# Mutating a nanobody against a CopG family protein

The target is a ribbon-helix-helix protein of the CopG family from Desulfolutivibrio: MNAYPALFERNEKGGFVVSFPDLPGCFTEGDTEVEAMTMAVDAMDGYLGLLRSNGEDVPVPSPLSGVAVPPGGFLALVPVPGNDPEPIPVRISVSINQKLLTDIDRRAKREGMTRSGFLAAGARQLLRQLQE

The starting nanobody, numbered sequentially along its chain, is: QVQLVETGGGLVQAGGSLRLSCAASGNTFNINSMGWYRQAPGKQRELVAAIARRGYTQYADSVQGRFTISRDNAKNAVYLQMNSLTPEDTAVYFCNALRMDRSSEKFYEAYWGQGTQVTVSS

Co-folded model of the target and the binder:
């Protein structure tokens, strides 16, 4: 299980600013500790995704003992959300408009994906967008 | 789409100062972080400084105390005041913006400027 240390610091309005020593420029905020943690998971996950899409190596997480904590702040380990660690493909049958399917197959081929891979990626993206 | 335009680079003597500016235009809603990265020839791009929407800052150890990042949210602009420059600061400096929008197809997006050359001579 991968997790990155995050520094939580109080802001002037009683909420929190979160930064990641290992992930330069990855910031987020929350009004409560729970909201700040939720936002930190999302920000970290998005940042790691950007690194991967750019072909960059993902930094090795620093140990908590190596991270300085300013007065009034605290450290927490922010877990990397799992990819499905046990992907169990299920065969399904769907009906899709023929023109749409043609467009899907052409684009999937350009991206080096299978039809099922393309559909799954699109579904994940839509699910992410519909949160909240 | 966010477009970033850097200005302020150039040639300066060691010990001197430069001020970099970067303005964001386009869909600038919810730019969560702005900052500066640099890349010297043959080296990896590294963070120089970053600033959150509400003013929290992060600096590379090598520039701490010499560089100051600031941000004007009304202008969607970020500035880097670079003092006490040394030849080790010579690099192309890139403006960066991170936009996080849970309602967007691209939940987390990074934008980069074209880069501006900073050269510090002995």
């Amino acid at each position: 299980m991968n997790a990155y240390p995050a520094l939580f610091e109080r802001n002037e309005k009683g909420g929190f600013v979160v930064s990641f020593p290992d992930l330069p420029g990855c910031f987020t905020e929350g009004d409560t500790e729970v909201e700040a943690m939720t936002m930190a998971v999302d920000a970290m996950d998005g940042y790691l995704g950007l690194l991967r899409s750019n072909g960059e190596d993902v930094p090795v997480p620093s140990p908590l003992s190596g991270v300085a904590v300013p007065p009034g702040g605290f450290l927490a380990l922010v877990p990397v959300p799992g990819n499905d660690p046990e992907p169990i493909p299920v065969r399904i049958s769907v009906s899709i408009n023929q023109k749409l399917l043609t467009d899907i197959d052409r684009r999937a081929k350009r991206e080096g994906m299978t039809r099922s891979g393309f559909l799954a990626a699109g579904a994940r993206q839509l699910l992410r967008q519909l949160q909240e | 789409q966010v477009q970033l335009v850097e200005t302020g680079g150039g040639l300066v003597q060691a010990g001197g100062s430069l001020r970099l500016s970067c303005a964001a235009s386009g869909n600038t809603f919810n730019i969560n972080s702005m900052g500066w990265y640099r890349q010297a020839p043959g080296k990896q791009r590294e963070l120089v400084a970053a600033i959150a929407r509400r003013g929290y800052t992060q600096y590379a150890d090598s520039v701490q105390g010499r560089f100051t990042i600031s941000r004007d949210n009304a202008k969607n602009a970020v500035y880097l005041q670079m003092n006490s420059l040394t030849p080790e600061d010579t690099a192309v400096y890139f403006c960066n913006a991170l936009r996080m929008d849970r309602s967007s197809e691209k939940f987390y997006e990074a934008y980069w400027g074209q880069g501006t050359q900073v050269t510090v001579s002995s």

All structures and binding outcomes described here are computer predictions, not measurements.

Design 1. The nanobody's Ala50, which lay against the target's Phe27, was mutated to Trp. Predicted affinity fell, and the starting sequence remained the baseline. No reliable binding pose emerged, perhaps because this CDR2 position has little room for anything larger than a methyl group.

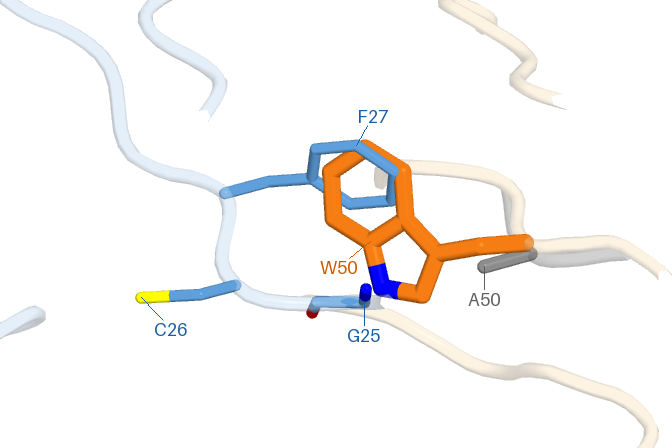
Ala50 to Trp, overlaid on the earlier pose, with the old side chain in gray, the new in orange and target Gly25, Cys26 and Phe27 in blue. Dashes in these pictures mark polar contacts in a single prediction; the discussion ignores those that don't recur across predictions.

Design 2. Glu105 in CDR3, which had no consistent contact with the target, was changed to Gly. This design was expected to be a much stronger binder and became the baseline. The nanobody repositioned, Gly105 formed a backbone-to-backbone hydrogen bond with the target's Ala43, and neighboring Lys106 gained a salt bridge to the target's Asp45, although the binder's Tyr56 lost touch with the target's Glu9. Gaining flexibility and shedding a negative charge probably let the loop settle against this acidic helix.

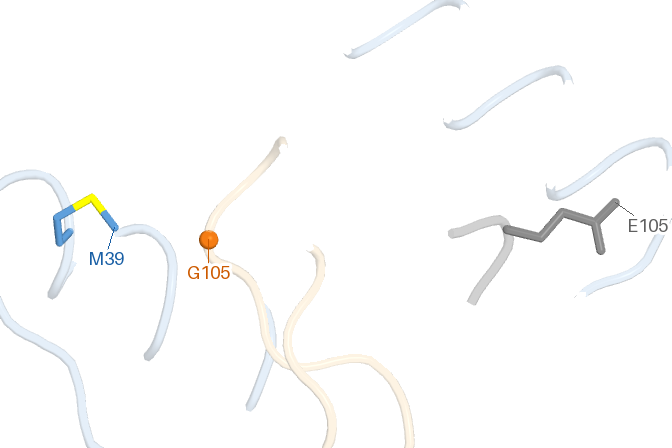
Glu105 to Gly near target Met39, with the earlier binder overlaid on the variant's pose.

Design 3. Phe107 to Gly removed a CDR3 ring that rested on the target's Cys26, Ala43 and Tyr47. The design came out far behind in the prediction and was dropped. Gly107 made no lasting contact, the pose moved, and Lys106 lost its hold on the target's Asp42, Asp45 and Gly46. The binder's Tyr108 took up contacts with Ala43 and Tyr47, but apparently could not replace an aromatic anchor at 107.

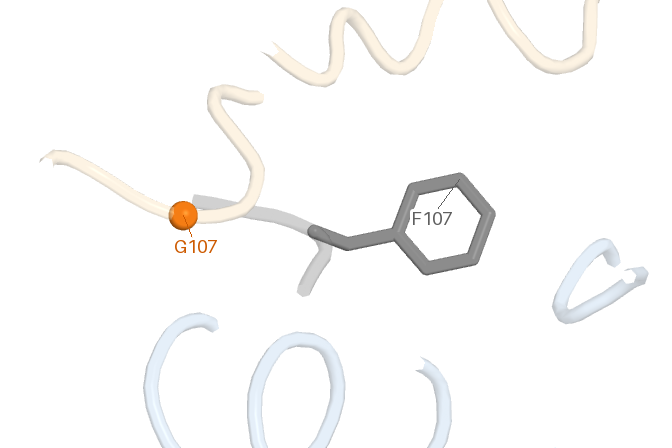
Phe107 to Gly, with the earlier binder overlaid on the variant's pose and no target residue near enough to draw.

Design 4. Ala50, still touching the target's Phe27, was replaced by Arg. The mutation was computed to be highly unfavorable, so the baseline stood. As with Trp, the complex could not be modelled with confidence. A long, charged side chain is probably hard to accommodate beside the target's ring.

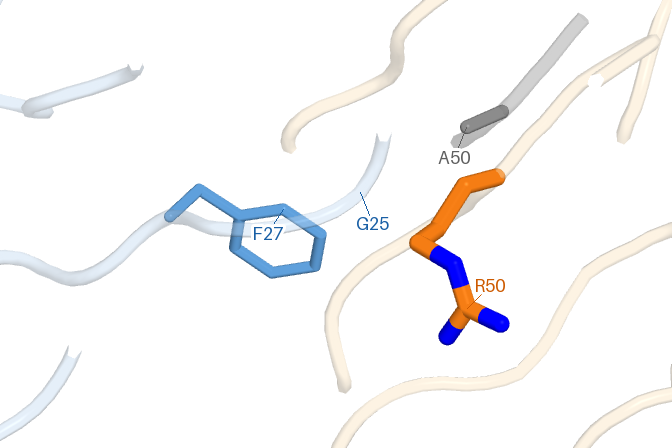
Ala50 to Arg, beside target Gly25 and Phe27.

Design 5. Phe107 to Tyr added a hydroxyl to the ring lying on the target's Cys26, Ala43 and Tyr47. Predicted affinity rose, making this the new baseline. Tyr107 kept those contacts and also reached the target's Phe27, hydrogen bonding to its backbone. Elsewhere, the binder's Phe29 met the target's Arg110, and its Arg102 paired with the target's Glu111. The likeliest benefit was a new polar attachment that preserved the aromatic packing.

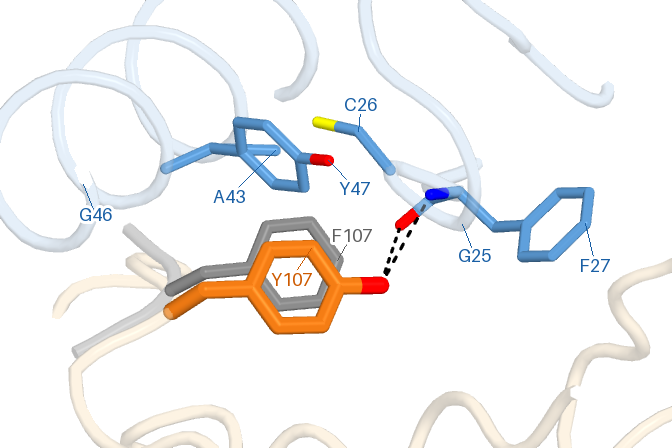
Phe107 to Tyr, among target Gly25, Cys26, Phe27, Ala43, Gly46 and Tyr47.

Design 6. Arg54 in CDR2 was mutated to Tyr. The arginine had formed a salt bridge with the target's Glu29, but also sat near the like charge of its Lys13. The variant outperformed the baseline in silico and replaced it. In a shifted pose, Tyr54 lay against the target's Val17 and Glu29 and hydrogen bonded to the backbone of Thr28. The binder's Tyr56 regained the target's Glu9, while the contacts with Arg110 and Glu111 disappeared. Relief of the repulsion from Lys13 may have outweighed the lost salt bridges.

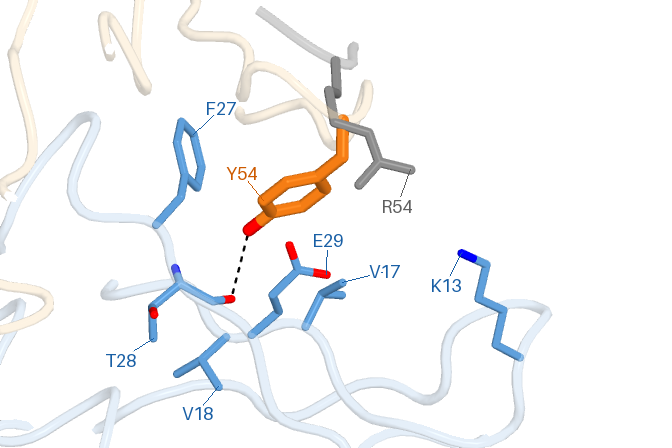
Arg54 to Tyr, with target Lys13, Val17, Val18, Phe27, Thr28 and Glu29.

Design 7. Tyr56 to Trp enlarged a CDR2 residue that covered the target's Glu9, Val17, Ser19 and Phe27 and hydrogen bonded to Glu9 and Ser19. Predicted affinity was essentially unchanged, and Tyr was retained. Trp56 held on to Glu9 and Val17 but traded Ser19 and Phe27 for Asn11. This strand surface seems to accept more than one kind of aromatic ring.

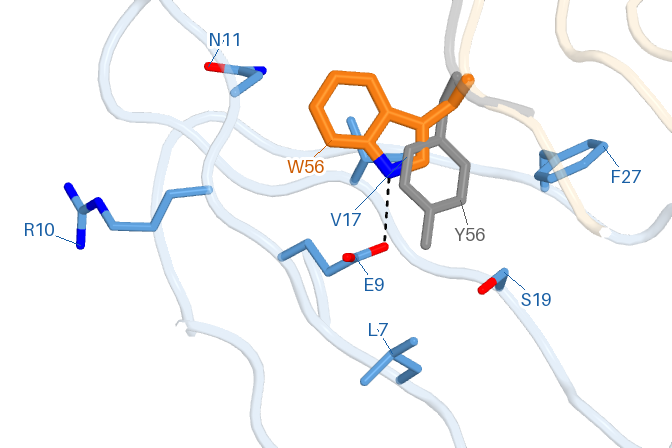
Tyr56 to Trp, with target Leu7, Glu9, Arg10, Asn11, Val17, Ser19 and Phe27.

Design 8. Ser104 in CDR3, which only grazed the target's Asp42, became Ala. The result was expected to be a weaker binder and was set aside. Ala104 brushed Asp42 just as lightly, so the contacts do not explain the loss.

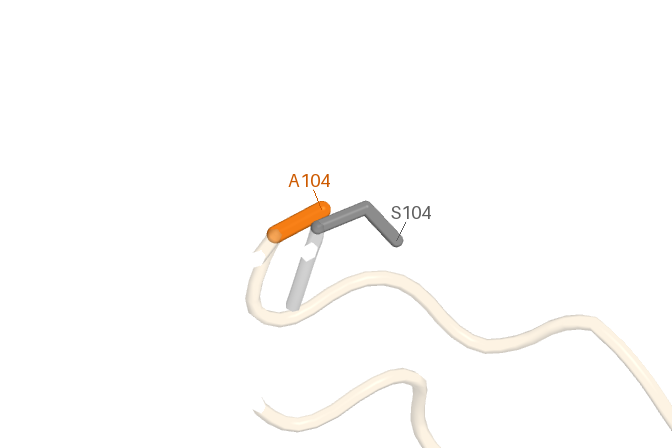
Ser104 to Ala, with no target residue within drawing range.

Design 9. Ser103, in marginal contact with the target's Gln131, was mutated to Asn. The design came out level in the prediction, leaving the baseline in place. Asn103 found no regular partner, which suggests that this part of CDR3 contributes little directly.

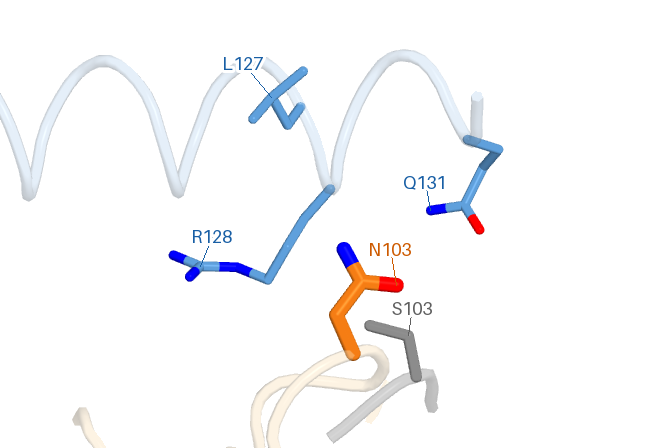
Ser103 to Asn, near target Leu127, Arg128 and Gln131.

Design 10. Ser33 to Arg lengthened a CDR1 residue that hydrogen bonded to the backbone of the target's Gly25 and touched Phe27. Predicted affinity fell sharply, and the mutation was discarded. Arg33 kept both interactions, but the pose changed: the binder's Tyr37 lost its packing and hydrogen bond with the target's Pro24, and Tyr56 lost its hydrogen bond to Glu9. The extra bulk probably pushed the nanobody out of its close fit around the target loop.

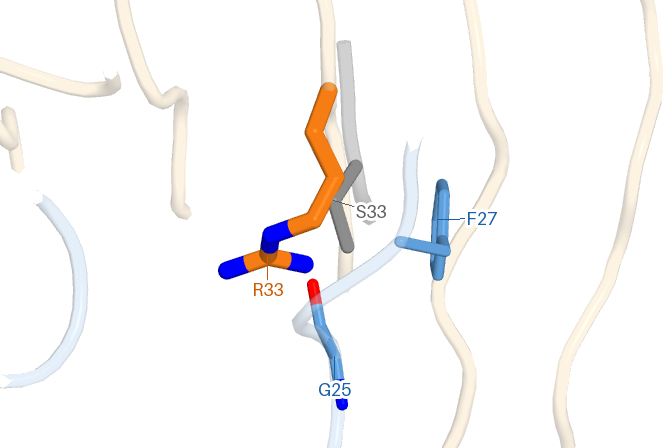
Ser33 to Arg, beside target Gly25 and Phe27.

Design 11. Tyr54, which touched the target's Val17 and Glu29 and bonded to the Thr28 backbone, was changed to Asn. The two performed about equally in silico, and Tyr stayed. Asn54 simply hydrogen bonded to Glu29. Since a small neutral residue served as well as a large one, the gain in design 6 probably owed more to removing arginine than to adding a ring.

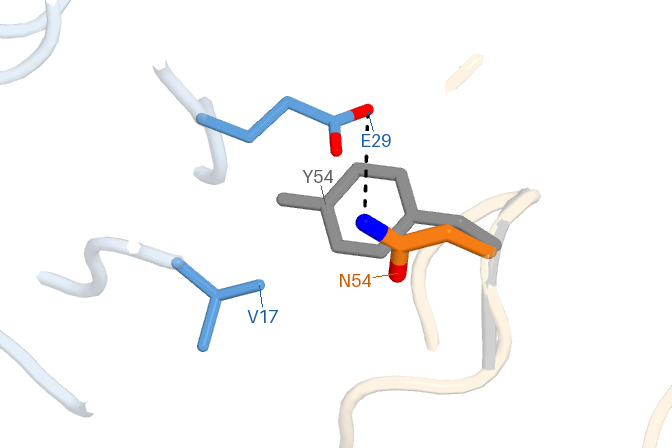
Tyr54 to Asn near target Val17 and Glu29, with the earlier binder overlaid on the variant's pose.

Design 12. Tyr56 to Phe removed the hydroxyl that bonded to the target's Glu9 and Ser19. The mutation was computed to be roughly neutral and was not carried forward. Phe56 still covered Glu9, Val17, Ser19 and Phe27, though without hydrogen bonds. Together with the Trp result, this suggests that the ring's packing matters more here than its polar group.

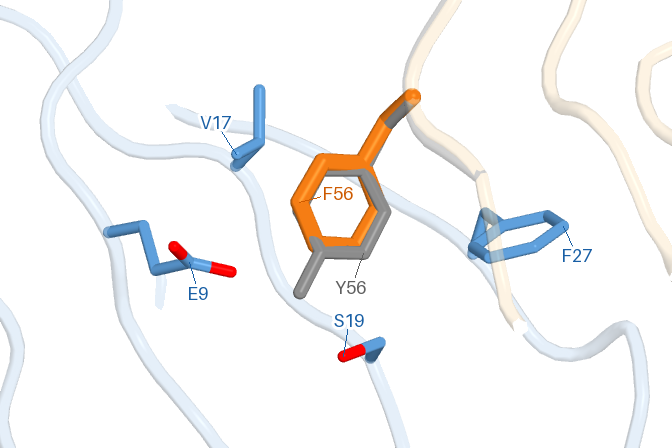
Tyr56 to Phe over target Glu9, Val17, Ser19 and Phe27, with the earlier binder overlaid on the variant's pose.

Design 13. Phe29 in CDR1, by then without a persistent target contact, was mutated to Ile. Predicted affinity held about steady, as did the baseline. Ile29 did not engage the target either, and although the binder's Tyr107 picked up the target's Tyr47, position 29 itself appeared peripheral.

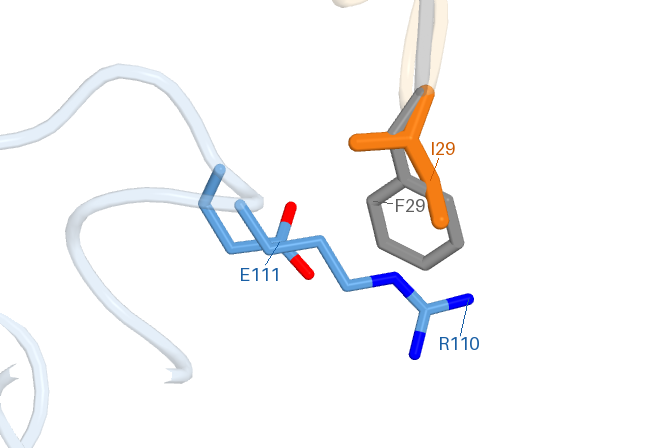
Phe29 to Ile near target Arg110 and Glu111, with the earlier binder overlaid on the variant's pose.

Design 14. Met100 to His altered a CDR3 residue that lightly touched the target's Phe27, Thr28 and Ala43. This design badly underperformed in silico and was not kept. His100 had no stable contact, and the binder's Tyr107 stopped packing against Phe27. The flexible, nonpolar methionine may support Tyr107 in a way that a rigid, more polar ring cannot.

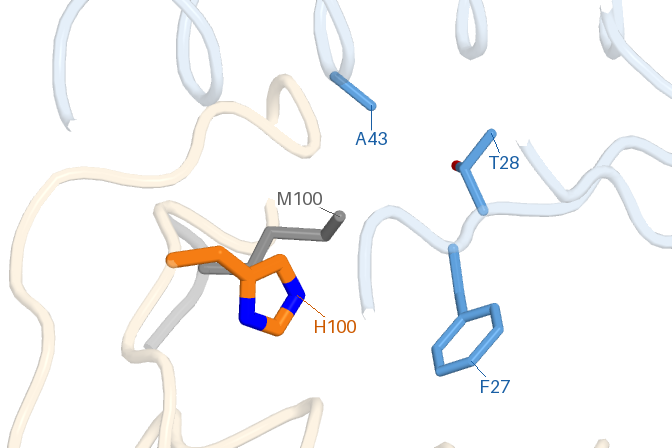
Met100 to His, near target Phe27, Thr28 and Ala43.

Design 15. Ala50 to Asp placed a negative charge where the methyl group met the target's Phe27. The variant was expected to be a far weaker binder, so Ala remained. Again there was no trustworthy pose. With aromatic, basic and acidic replacements all behind in the prediction, the site seems to suit a small nonpolar residue, and burying a carboxylate there would likely be costly.

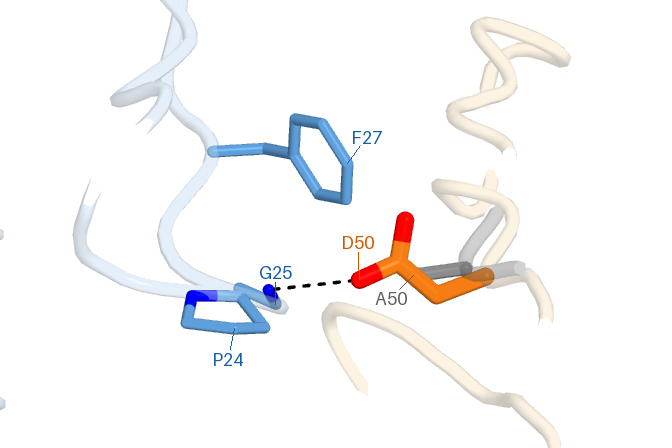
Ala50 to Asp, beside target Pro24, Gly25 and Phe27.

Design 16. Gln58 was mutated to Ile. This CDR2 glutamine had hydrogen bonded to the backbone of the target's Phe20 and Gly25 while resting on Phe27. Predicted affinity fell steeply, and the baseline was kept. The variant had no dependable pose. Isoleucine's branched hydrocarbon side chain cannot form those hydrogen bonds, which probably left the target's backbone groups without partners.

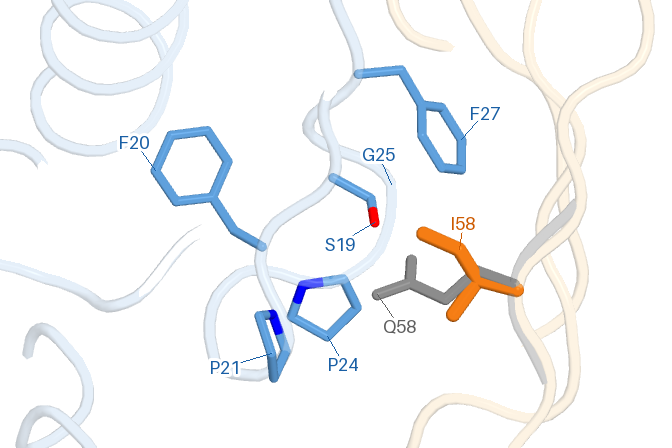
Gln58 to Ile, overlaid on the earlier pose, with target Ser19, Phe20, Pro21, Pro24, Gly25 and Phe27.

Design 17. Tyr108 in CDR3, which leaned on the target's Arg128, was changed to Leu. The design came out about even in the prediction and was not adopted. Leu108 only skimmed the target's Gly46 and Leu50, so the contact with Arg128 appeared dispensable.

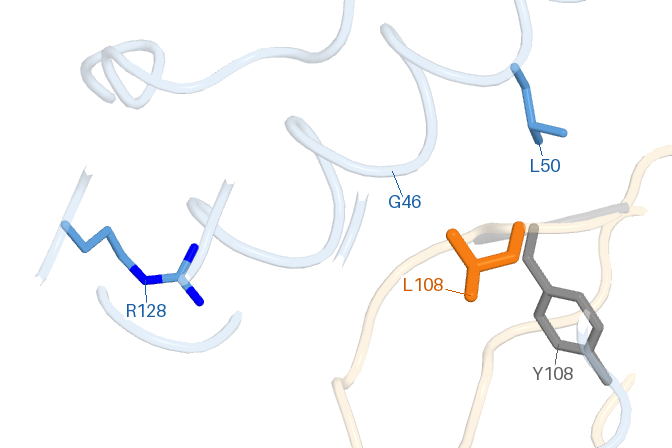
Tyr108 to Leu, near target Gly46, Leu50 and Arg128.

The best overall was design 6, which combined Glu105 to Gly, Phe107 to Tyr and Arg54 to Tyr. It had a confidently modelled interface and was expected to be a much stronger binder than the starting nanobody.

Its sequence is: QVQLVETGGGLVQAGGSLRLSCAASGNTFNINSMGWYRQAPGKQRELVAAIARYGYTQYADSVQGRFTISRDNAKNAVYLQMNSLTPEDTAVYFCNALRMDRSSGKYYEAYWGQGTQVTVSS

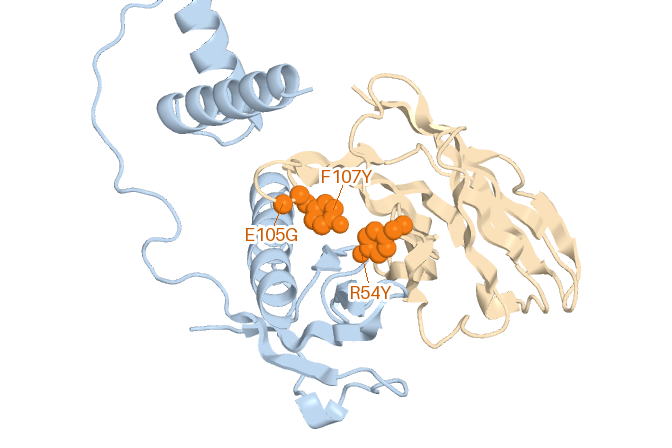
The final complex, with the target in pale blue, the binder in pale orange and the side chains that differ from the start as orange spheres.

The predictions favored a close fit around the target's loop from Pro24 to Phe27. On the binder, that meant small residues at 33 and 50, Gln58 to hydrogen bond with the target's backbone, and Tyr107 to combine aromatic packing with another backbone bond. Tyr37, Leu47 and Ala52 also lined this loop but were never varied. Against the target's acidic helix, the preferred CDR3 had Gly105 bonding to Ala43 and Lys106 pairing with Asp45, with Met100 and Ser104 left intact. On the target's strands, any of three aromatic residues served at binder position 56, and neutral Tyr or Asn at 54. Binder positions 29, 103 and 108 each tolerated the one substitution tried.

The predictions argued against bulk or charge at binder position 50, Arg at 33 or 54, and Glu at 105. They also disfavored losing the amide at 58 or the ring at 107, and introducing His at 100 or Ala at 104.